# Side-chain replacements in a minibinder against a bacterial HMA domain

The target, a bacterial HMA domain-containing protein: MAIKTVKVPNISCSHCTNTIERELKELNGILAVKAEKESQQVTIEWQESTTTWIAITDLLKEIGYPAENH

The starting design, an 83-residue minibinder: SNFAGVSAEEVRAFKAEAERLLREARRRGLSDKDARRLIHRRGIERGLRPVADALIYVLFPSPDQPEEIQREAQAFLDEVLAQ

Modelled complex:
Amino acid sequence: MAIKTVKVPNISCSHCTNTIERELKELNGILAVKAEKESQQVTIEWQESTTTWIAITDLLKEIGYPAENH
Amino acid sequence: SNFAGVSAEEVRAFKAEAERLLREARRRGLSDKDARRLIHRRGIERGLRPVADALIYVLFPSPDQPEEIQREAQAFLDEVLAQ
Repeated sequence: MAIKTVKVPNISCSHCTNTIERELKELNGILAVKAEKESQQVTIEWQESTTTWIAITDLLKEIGYPAENH
Repeated sequence: SNFAGVSAEEVRAFKAEAERLLREARRRGLSDKDARRLIHRRGIERGLRPVADALIYVLFPSPDQPEEIQREAQAFLDEVLAQ
């Protein structure tokens, strides 16, 4: 089990944060996701045996929310 | 809207395109997840990512969606289209 917080500079609105949470939660192995509008931070908890940090950051990129310094 | 340099005509064209993409995806039996990804990608290509995000809440209603977020997404679309 791993947990990481990253900055996502493209977060600008409340439906943006819900998009990130919705799409990440559908990836197998995601245990929890919280996106914060004001800080532009996304906290992700995942099962390392099921998914990888690279898969998570690739998904963020695919939906137009690339993580900063991932 | 305060959406940099994007006209209501561009948004209308993208909305129509997204509706066509969804109809074709459903006709071909693609999952809603795959259809959402197609719309996200096209929105990014058009410089319309926030519009794509809002449209997805309208085009893919679900009992699991927060009602407030669906209302906010619709209000955003209405504002952009009124320009």

The site comprises a target helix bearing His15, Asn18, Thr19, Arg22, Glu23 and Glu26, a second helix bearing Leu59, Glu62 and Ile63, and loops around Asn10 and Tyr65. Binder helix 2 faces the glutamates and Ile63, helix 3 spans the surface from Tyr65 to Asn18, and helix 4 lies near His15. All structures and outcomes here come from computation, with no laboratory measurement behind them.

## Helices 2 and 3 and the following loop

Trial 1 introduces Lys33Tyr. In this variant, the binder's predicted hold on the target is weaker than that of the starting design, which remains the current lead. Lys33, in helix 2, only grazes target Glu26. The tyrosine variant cannot be placed reliably, so contacts do not explain the loss.

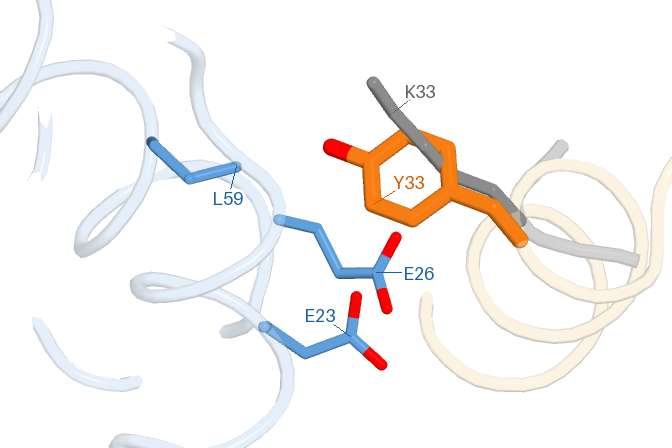
Lys33Tyr near target Glu23, Glu26 and Leu59, with the old side chain in gray, the new one in orange and target residues in blue. These views use one predicted model apiece and draw its polar contacts as dashes; only those that persist from model to model count as bonds in the text.

With Tyr57Leu, in trial 2, the binder is expected to bind more avidly. Tyr57, in helix 3, rests against target His15 and Asn18 and hydrogen-bonds to the backbone of Asn18 and Thr19. Leucine keeps the packing without those bonds, while binder His40 gains a hydrogen bond to target Glu23. A smaller nonpolar side chain may let the helices settle together better. The replacement is carried forward.

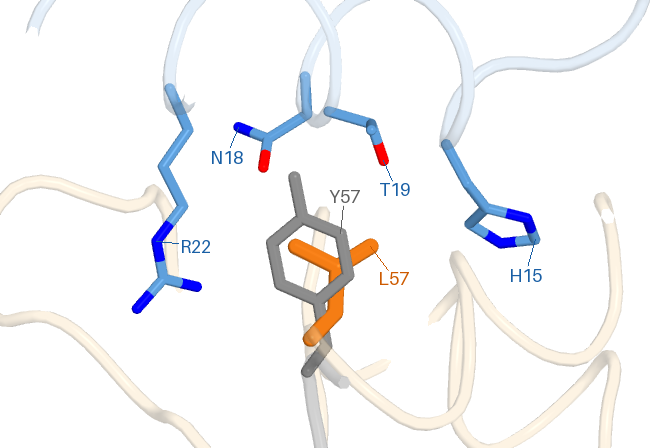
Tyr57Leu with target His15, Asn18, Thr19 and Arg22.

Trial 3 compares Arg37Leu with the current lead, and its computed binding is better. Arg37, in helix 2, forms salt bridges with target Glu23 and Glu62, whereas leucine simply lies against Glu62. Binder Asp53 also gains a hydrogen bond to target Thr19. Exposed salt bridges compete with water and restrain flexible side chains, which may make a compact nonpolar contact more useful here. Leu37 is retained.

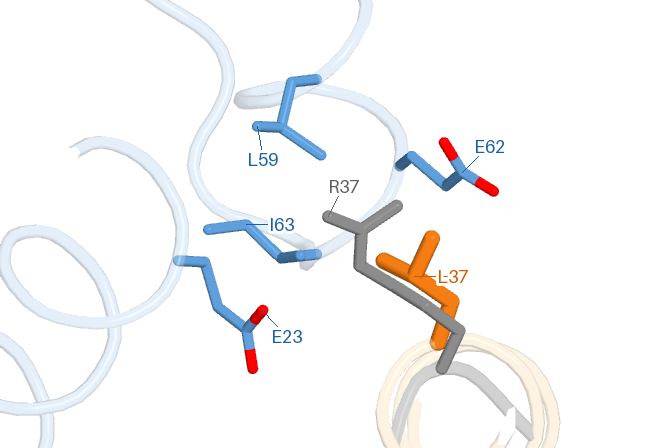
Arg37Leu with target Glu23, Leu59, Glu62 and Ile63.

In the Pro61Val variant of trial 4, the modelled hold is weaker. Loop residue Pro61 brushes target Arg22, and valine makes no lasting contact. Binder Gln65 shifts its hydrogen bond from target Asn18 to Arg22, and binder Asp53 loses its bond to target Thr19. Proline, which is kept, may help by fixing the loop's shape.

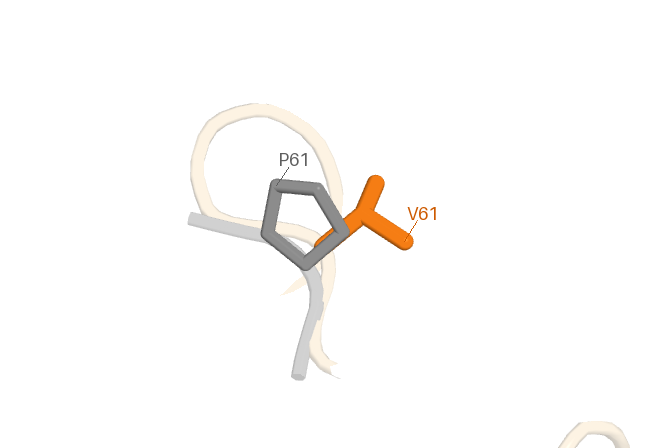
Pro61Val, with no target residue close enough to be drawn.

With Leu37Gln + Ile56Thr, in trial 5, the binder is predicted to bind far less avidly. Gln37 only skims target Leu59 and Glu62, giving up leucine's packing. In helix 3, Thr56 hydrogen-bonds to target Arg22, which Ile56 hardly reaches, but binder hydrogen bonds to target Asn18 and Thr19 disappear. Making two nonpolar positions polar may cost more than the new bonds return, although neither replacement can be blamed alone. Both are dropped.

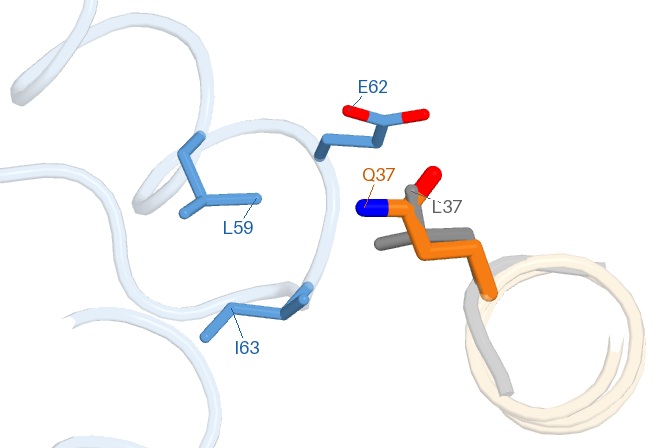
Leu37Gln with target Leu59, Glu62 and Ile63.

## The surface around target His15, and positions beyond it

Trial 6 sets Phe76Asp against the current lead, and predicted binding improves. Phe76, in helix 4, packs against target His15, whereas aspartate hydrogen-bonds to it. The binder's N-terminus also engages, with Asn2 meeting target Cys13 and His15, and Phe3 meeting His15. Removing the bulky ring plausibly gives the histidine a roomier, more polar setting. Asp76 joins the current lead.

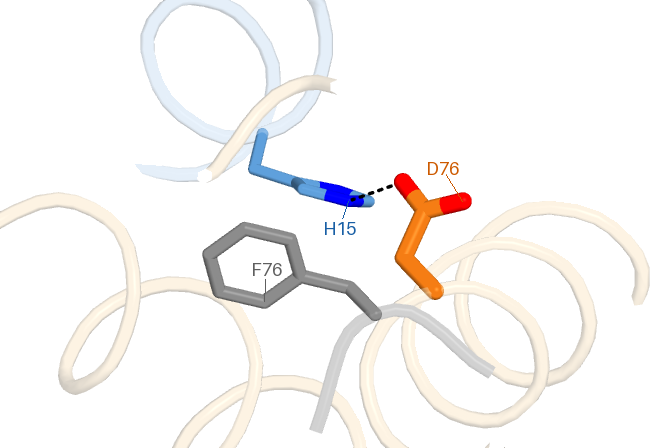
Phe76Asp with target His15.

In the Asp76Gln variant of trial 7, the computed hold is essentially unchanged. Glutamine scarcely reaches target His15, and the N-terminal contacts vanish, while binder Lys33 engages target Glu23 and Glu26. Either these changes offset each other, or shedding the aromatic ring matters more than aspartate's hydrogen bond. The current lead keeps Asp76.

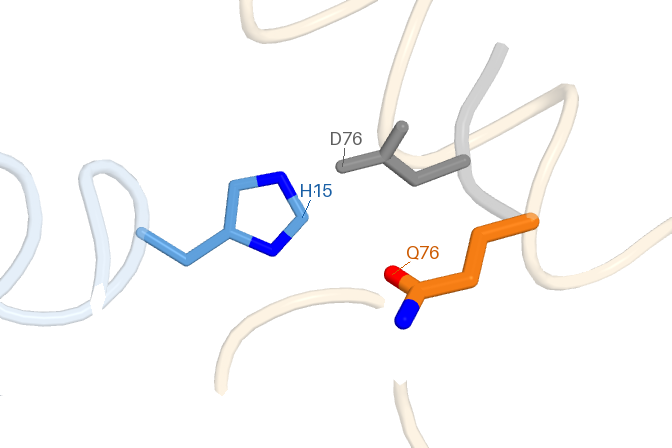
Asp76Gln with target His15.

With Leu37Arg + Gln65Tyr, in trial 8, the binder is expected to bind less avidly. Arg37 trades leucine's packing for salt bridges to target Glu23 and Glu62, and binder loop position 65 lies against target Arg22 as either residue. The result agrees with the earlier preference for leucine, but the tyrosine's share cannot be separated. Neither replacement is adopted.

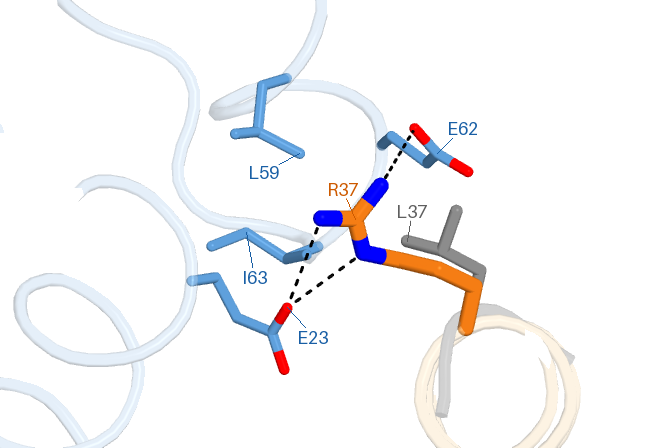
Leu37Arg with target Glu23, Leu59, Glu62 and Ile63.

Trial 9 weighs Pro50Glu + Gln70Arg against the current lead, and modelled binding is better. Pro50, in helix 3, has no persistent target contact in the current lead, whereas glutamate hydrogen-bonds to target Ser12 and touches Cys16. Position 70, in helix 4, makes no steady contact before or after. The new contacts suggest Glu50 as the likelier contributor, but its effect is not isolated. Both replacements are carried forward.

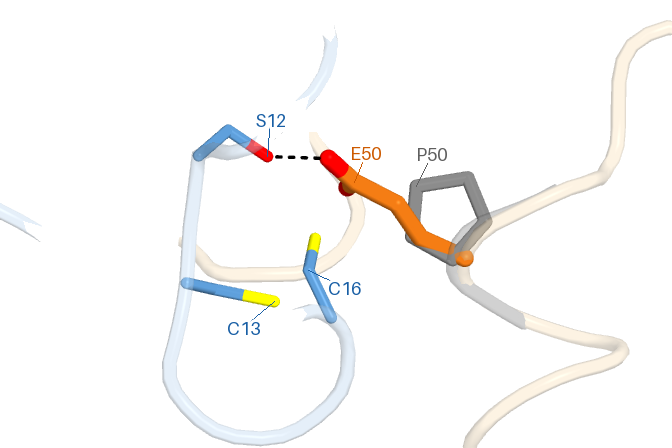
Pro50Glu with target Ser12, Cys13 and Cys16.

In the Arg20Glu variant of trial 10, the predicted hold is about the same. Neither side chain at this helix 1 position engages the target, which probably explains why reversing the charge matters little. Arg20 stays.

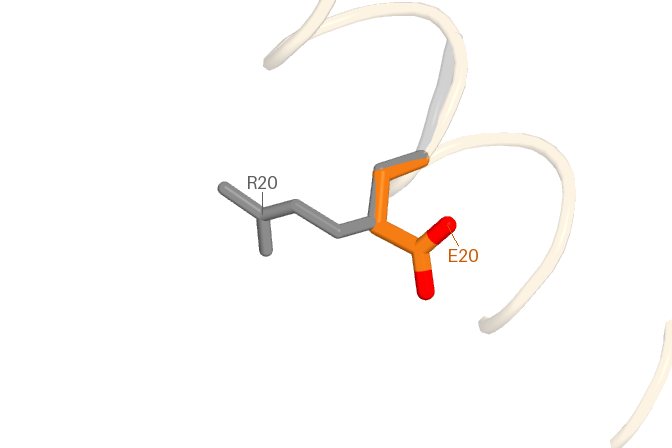
Arg20Glu, with no target residue near enough to be shown.

With Asp76Tyr, in trial 11, the binder is predicted to bind less avidly. Tyrosine replaces the hydrogen bond to target His15 with packing, and binder Phe3, Asp53 and Ala54 all lose contact with that histidine. Since phenylalanine also fares worse than aspartate while glutamine is tolerated, an aromatic ring here may disturb how His15 sits against the binder. Asp76 is kept.

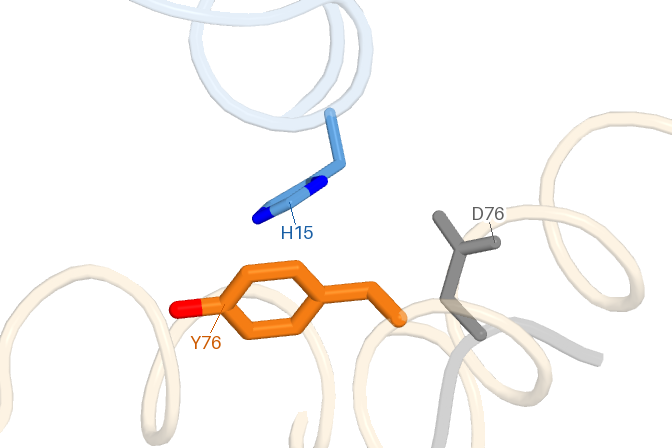
Asp76Tyr with target His15.

## Binder His40 and the N-terminal loop

Trial 12 compares His40Asn with the current lead, and its computed binding is far worse. His40, in helix 2, hydrogen-bonds to target Glu23 while resting on Ile63. Asparagine keeps only the Ile63 contact, and binder Arg36 stops packing against Glu23. The shorter side chain appears unable to bridge the two target helices, and it is not adopted.

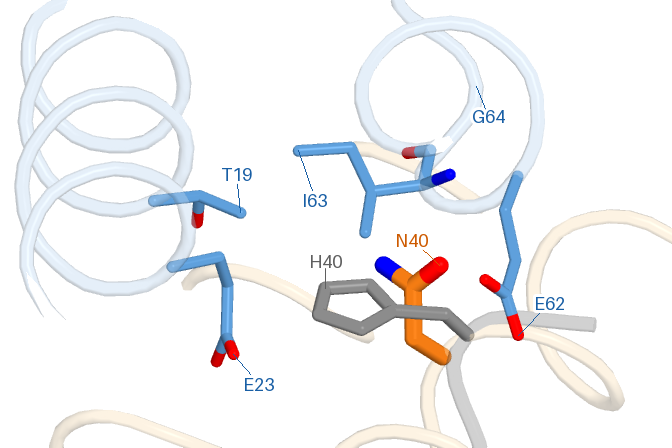
His40Asn with target Thr19, Glu23, Glu62, Ile63 and Gly64.

In the His40Leu variant of trial 13, the modelled hold is weaker. Leucine touches target Thr19, Glu23 and Ile63 but cannot supply histidine's hydrogen bond, and binder Glu50 loses contact with target Cys16. Broader packing may explain why the penalty is smaller than with asparagine. Both variants lack the bond to Glu23, suggesting that it matters, and His40 remains.

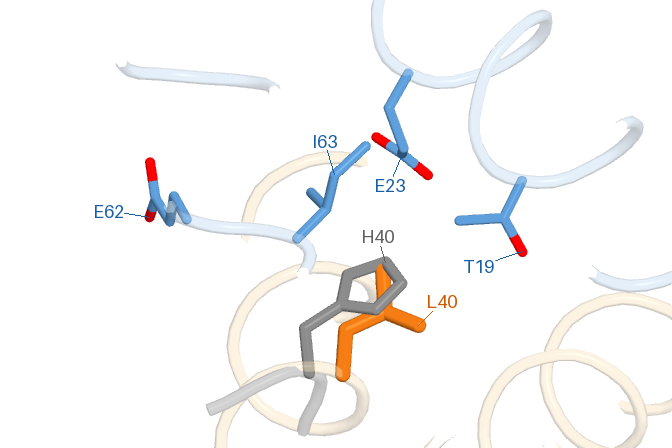
His40Leu with target Thr19, Glu23, Glu62 and Ile63.

With Phe3Asn, in trial 14, the binder is expected to bind less avidly. Phe3, in the N-terminal loop, lies against target His15, while asparagine finds no stable partner. New contacts from binder Lys33 and His40 do not make up the difference. The ring may usefully cover the histidine, although Asp76Gln loses the same contact without penalty, so this explanation is incomplete. Phe3 is retained.

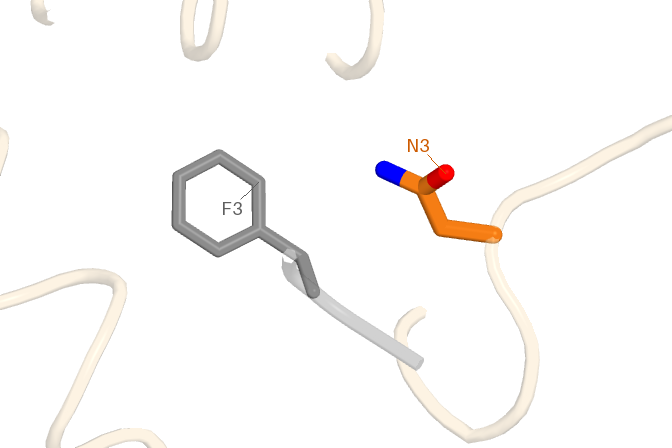
Phe3Asn, with the old binder laid onto the new pose and no target residue close enough to be drawn.

## Helix 3 opposite target Asn10 and Tyr65

Trial 15 sets Arg49Gln against the current lead, and predicted binding is worse. Arg49, in helix 3, lies along target Asn10, Gly64 and Tyr65, hydrogen-bonding to the Asn10 backbone and to Tyr65. Glutamine still touches Gly64 and Tyr65 but bonds to the Gly64 backbone instead. Binder Ile44 and Glu50 also lose their packing against target Ile63 and Cys16, respectively. Arginine's reach seems necessary to link both target loops, and it is kept.

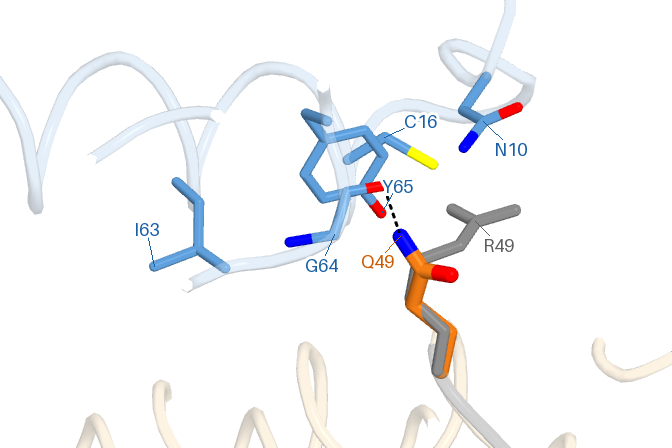
Arg49Gln with target Asn10, Cys16, Ile63, Gly64 and Tyr65.

In the Arg49Glu variant of trial 16, the computed hold is far weaker. Of arginine's contacts, glutamate retains only a glancing one with target Tyr65, and the same Ile44 and Glu50 packing is lost. A carboxylate is unable to donate hydrogen bonds as arginine and glutamine do, which may account for the larger penalty. The replacement is dropped.

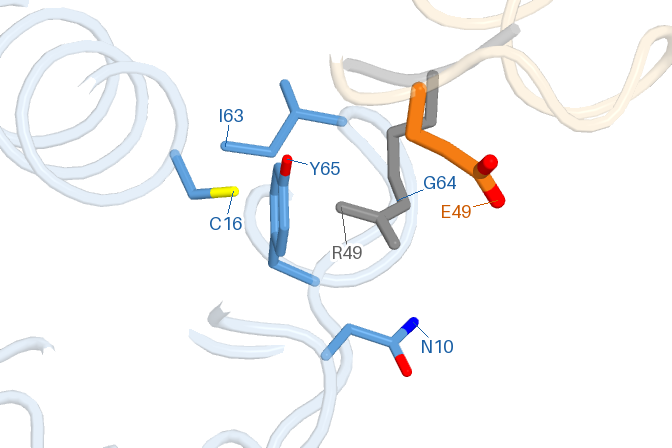
Arg49Glu with target Asn10, Cys16, Ile63, Gly64 and Tyr65.

With Asp53Trp, in trial 17, the binder is predicted to bind far less avidly. Asp53, in helix 3, sits among target His15, Thr19 and Tyr65 and hydrogen-bonds to the tyrosine. The tryptophan variant yields no trustworthy arrangement, so its contacts are unknown, but the large ring probably does not fit this central position. Asp53 stays.

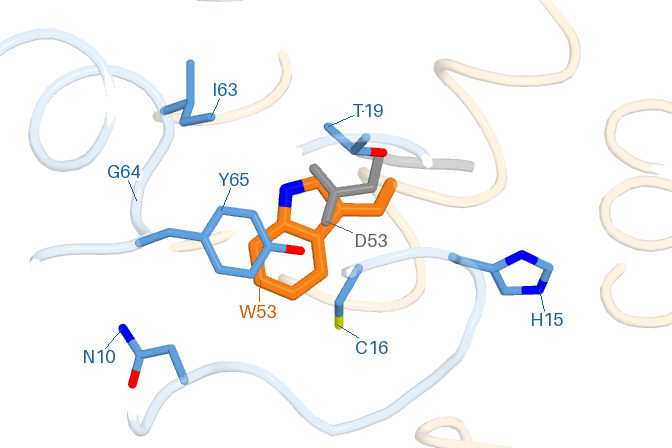
Asp53Trp with target Asn10, His15, Cys16, Thr19, Ile63, Gly64 and Tyr65.

Trial 18 compares Arg49Thr with the current lead, and modelled binding is worse. Threonine packs against target Tyr65 but loses arginine's hydrogen bonds and its contacts with Asn10 and Gly64. Added contacts from binder Lys33, His40 and Glu50 do not compensate. Insufficient reach is again a likely cause, and Arg49 remains.

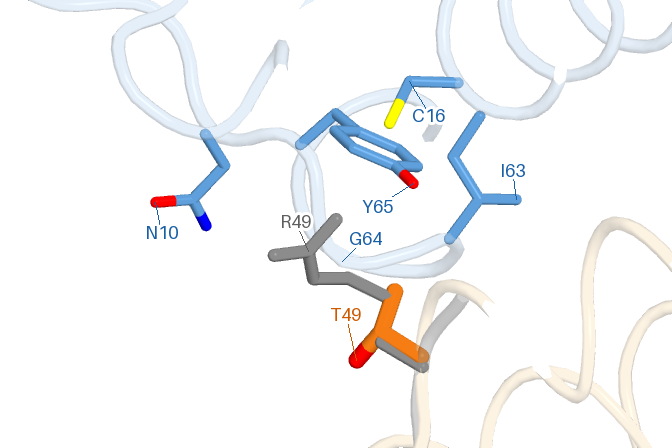
Arg49Thr with target Asn10, Cys16, Ile63, Gly64 and Tyr65.

## The complete interface

The best design carries Arg37Leu + Pro50Glu + Tyr57Leu + Gln70Arg + Phe76Asp. It is predicted to bind far better than the starting design, and its interface is modelled with confidence.

Its sequence: SNFAGVSAEEVRAFKAEAERLLREARRRGLSDKDARLLIHRRGIERGLREVADALILVLFPSPDQPEEIRREAQADLDEVLAQ

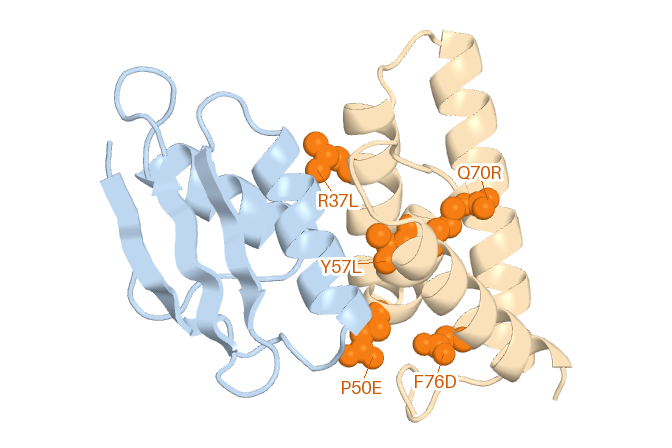
The final complex, with the target in pale blue, the binder in pale orange and side chains that differ from the start as orange spheres.

The predictions favor a binder built around three polar residues: a long hydrogen-bond donor, Arg49, joining target Asn10 and Tyr65; a small acceptor, Asp53, beside Tyr65; and His40, bridging target Glu23 and Ile63. Around them, leucine is preferred to arginine at binder position 37, against target Glu62, and to tyrosine at position 57, against target His15 and Asn18. Target His15 is best served by an aromatic ring at binder position 3 and a polar, nonaromatic residue at 76. Binder Glu50, facing target Ser12 and Cys16, is favored as tested together with Arg70, and proline is preferred to valine at loop position 61. Binder Arg36, Ile44, Ala54, Phe60 and Ile69 also contact the target, but their preferences are untested.

The predictions argue against shorter side chains at binder position 49, especially an acidic one, against great bulk at 53, against tyrosine at 33 or an aromatic ring at 76, and against giving up the hydrogen bond at 40. On this target, an added salt bridge or hydrogen bond does not by itself improve predicted binding, and its value appears to depend on how well the side chain fits its place.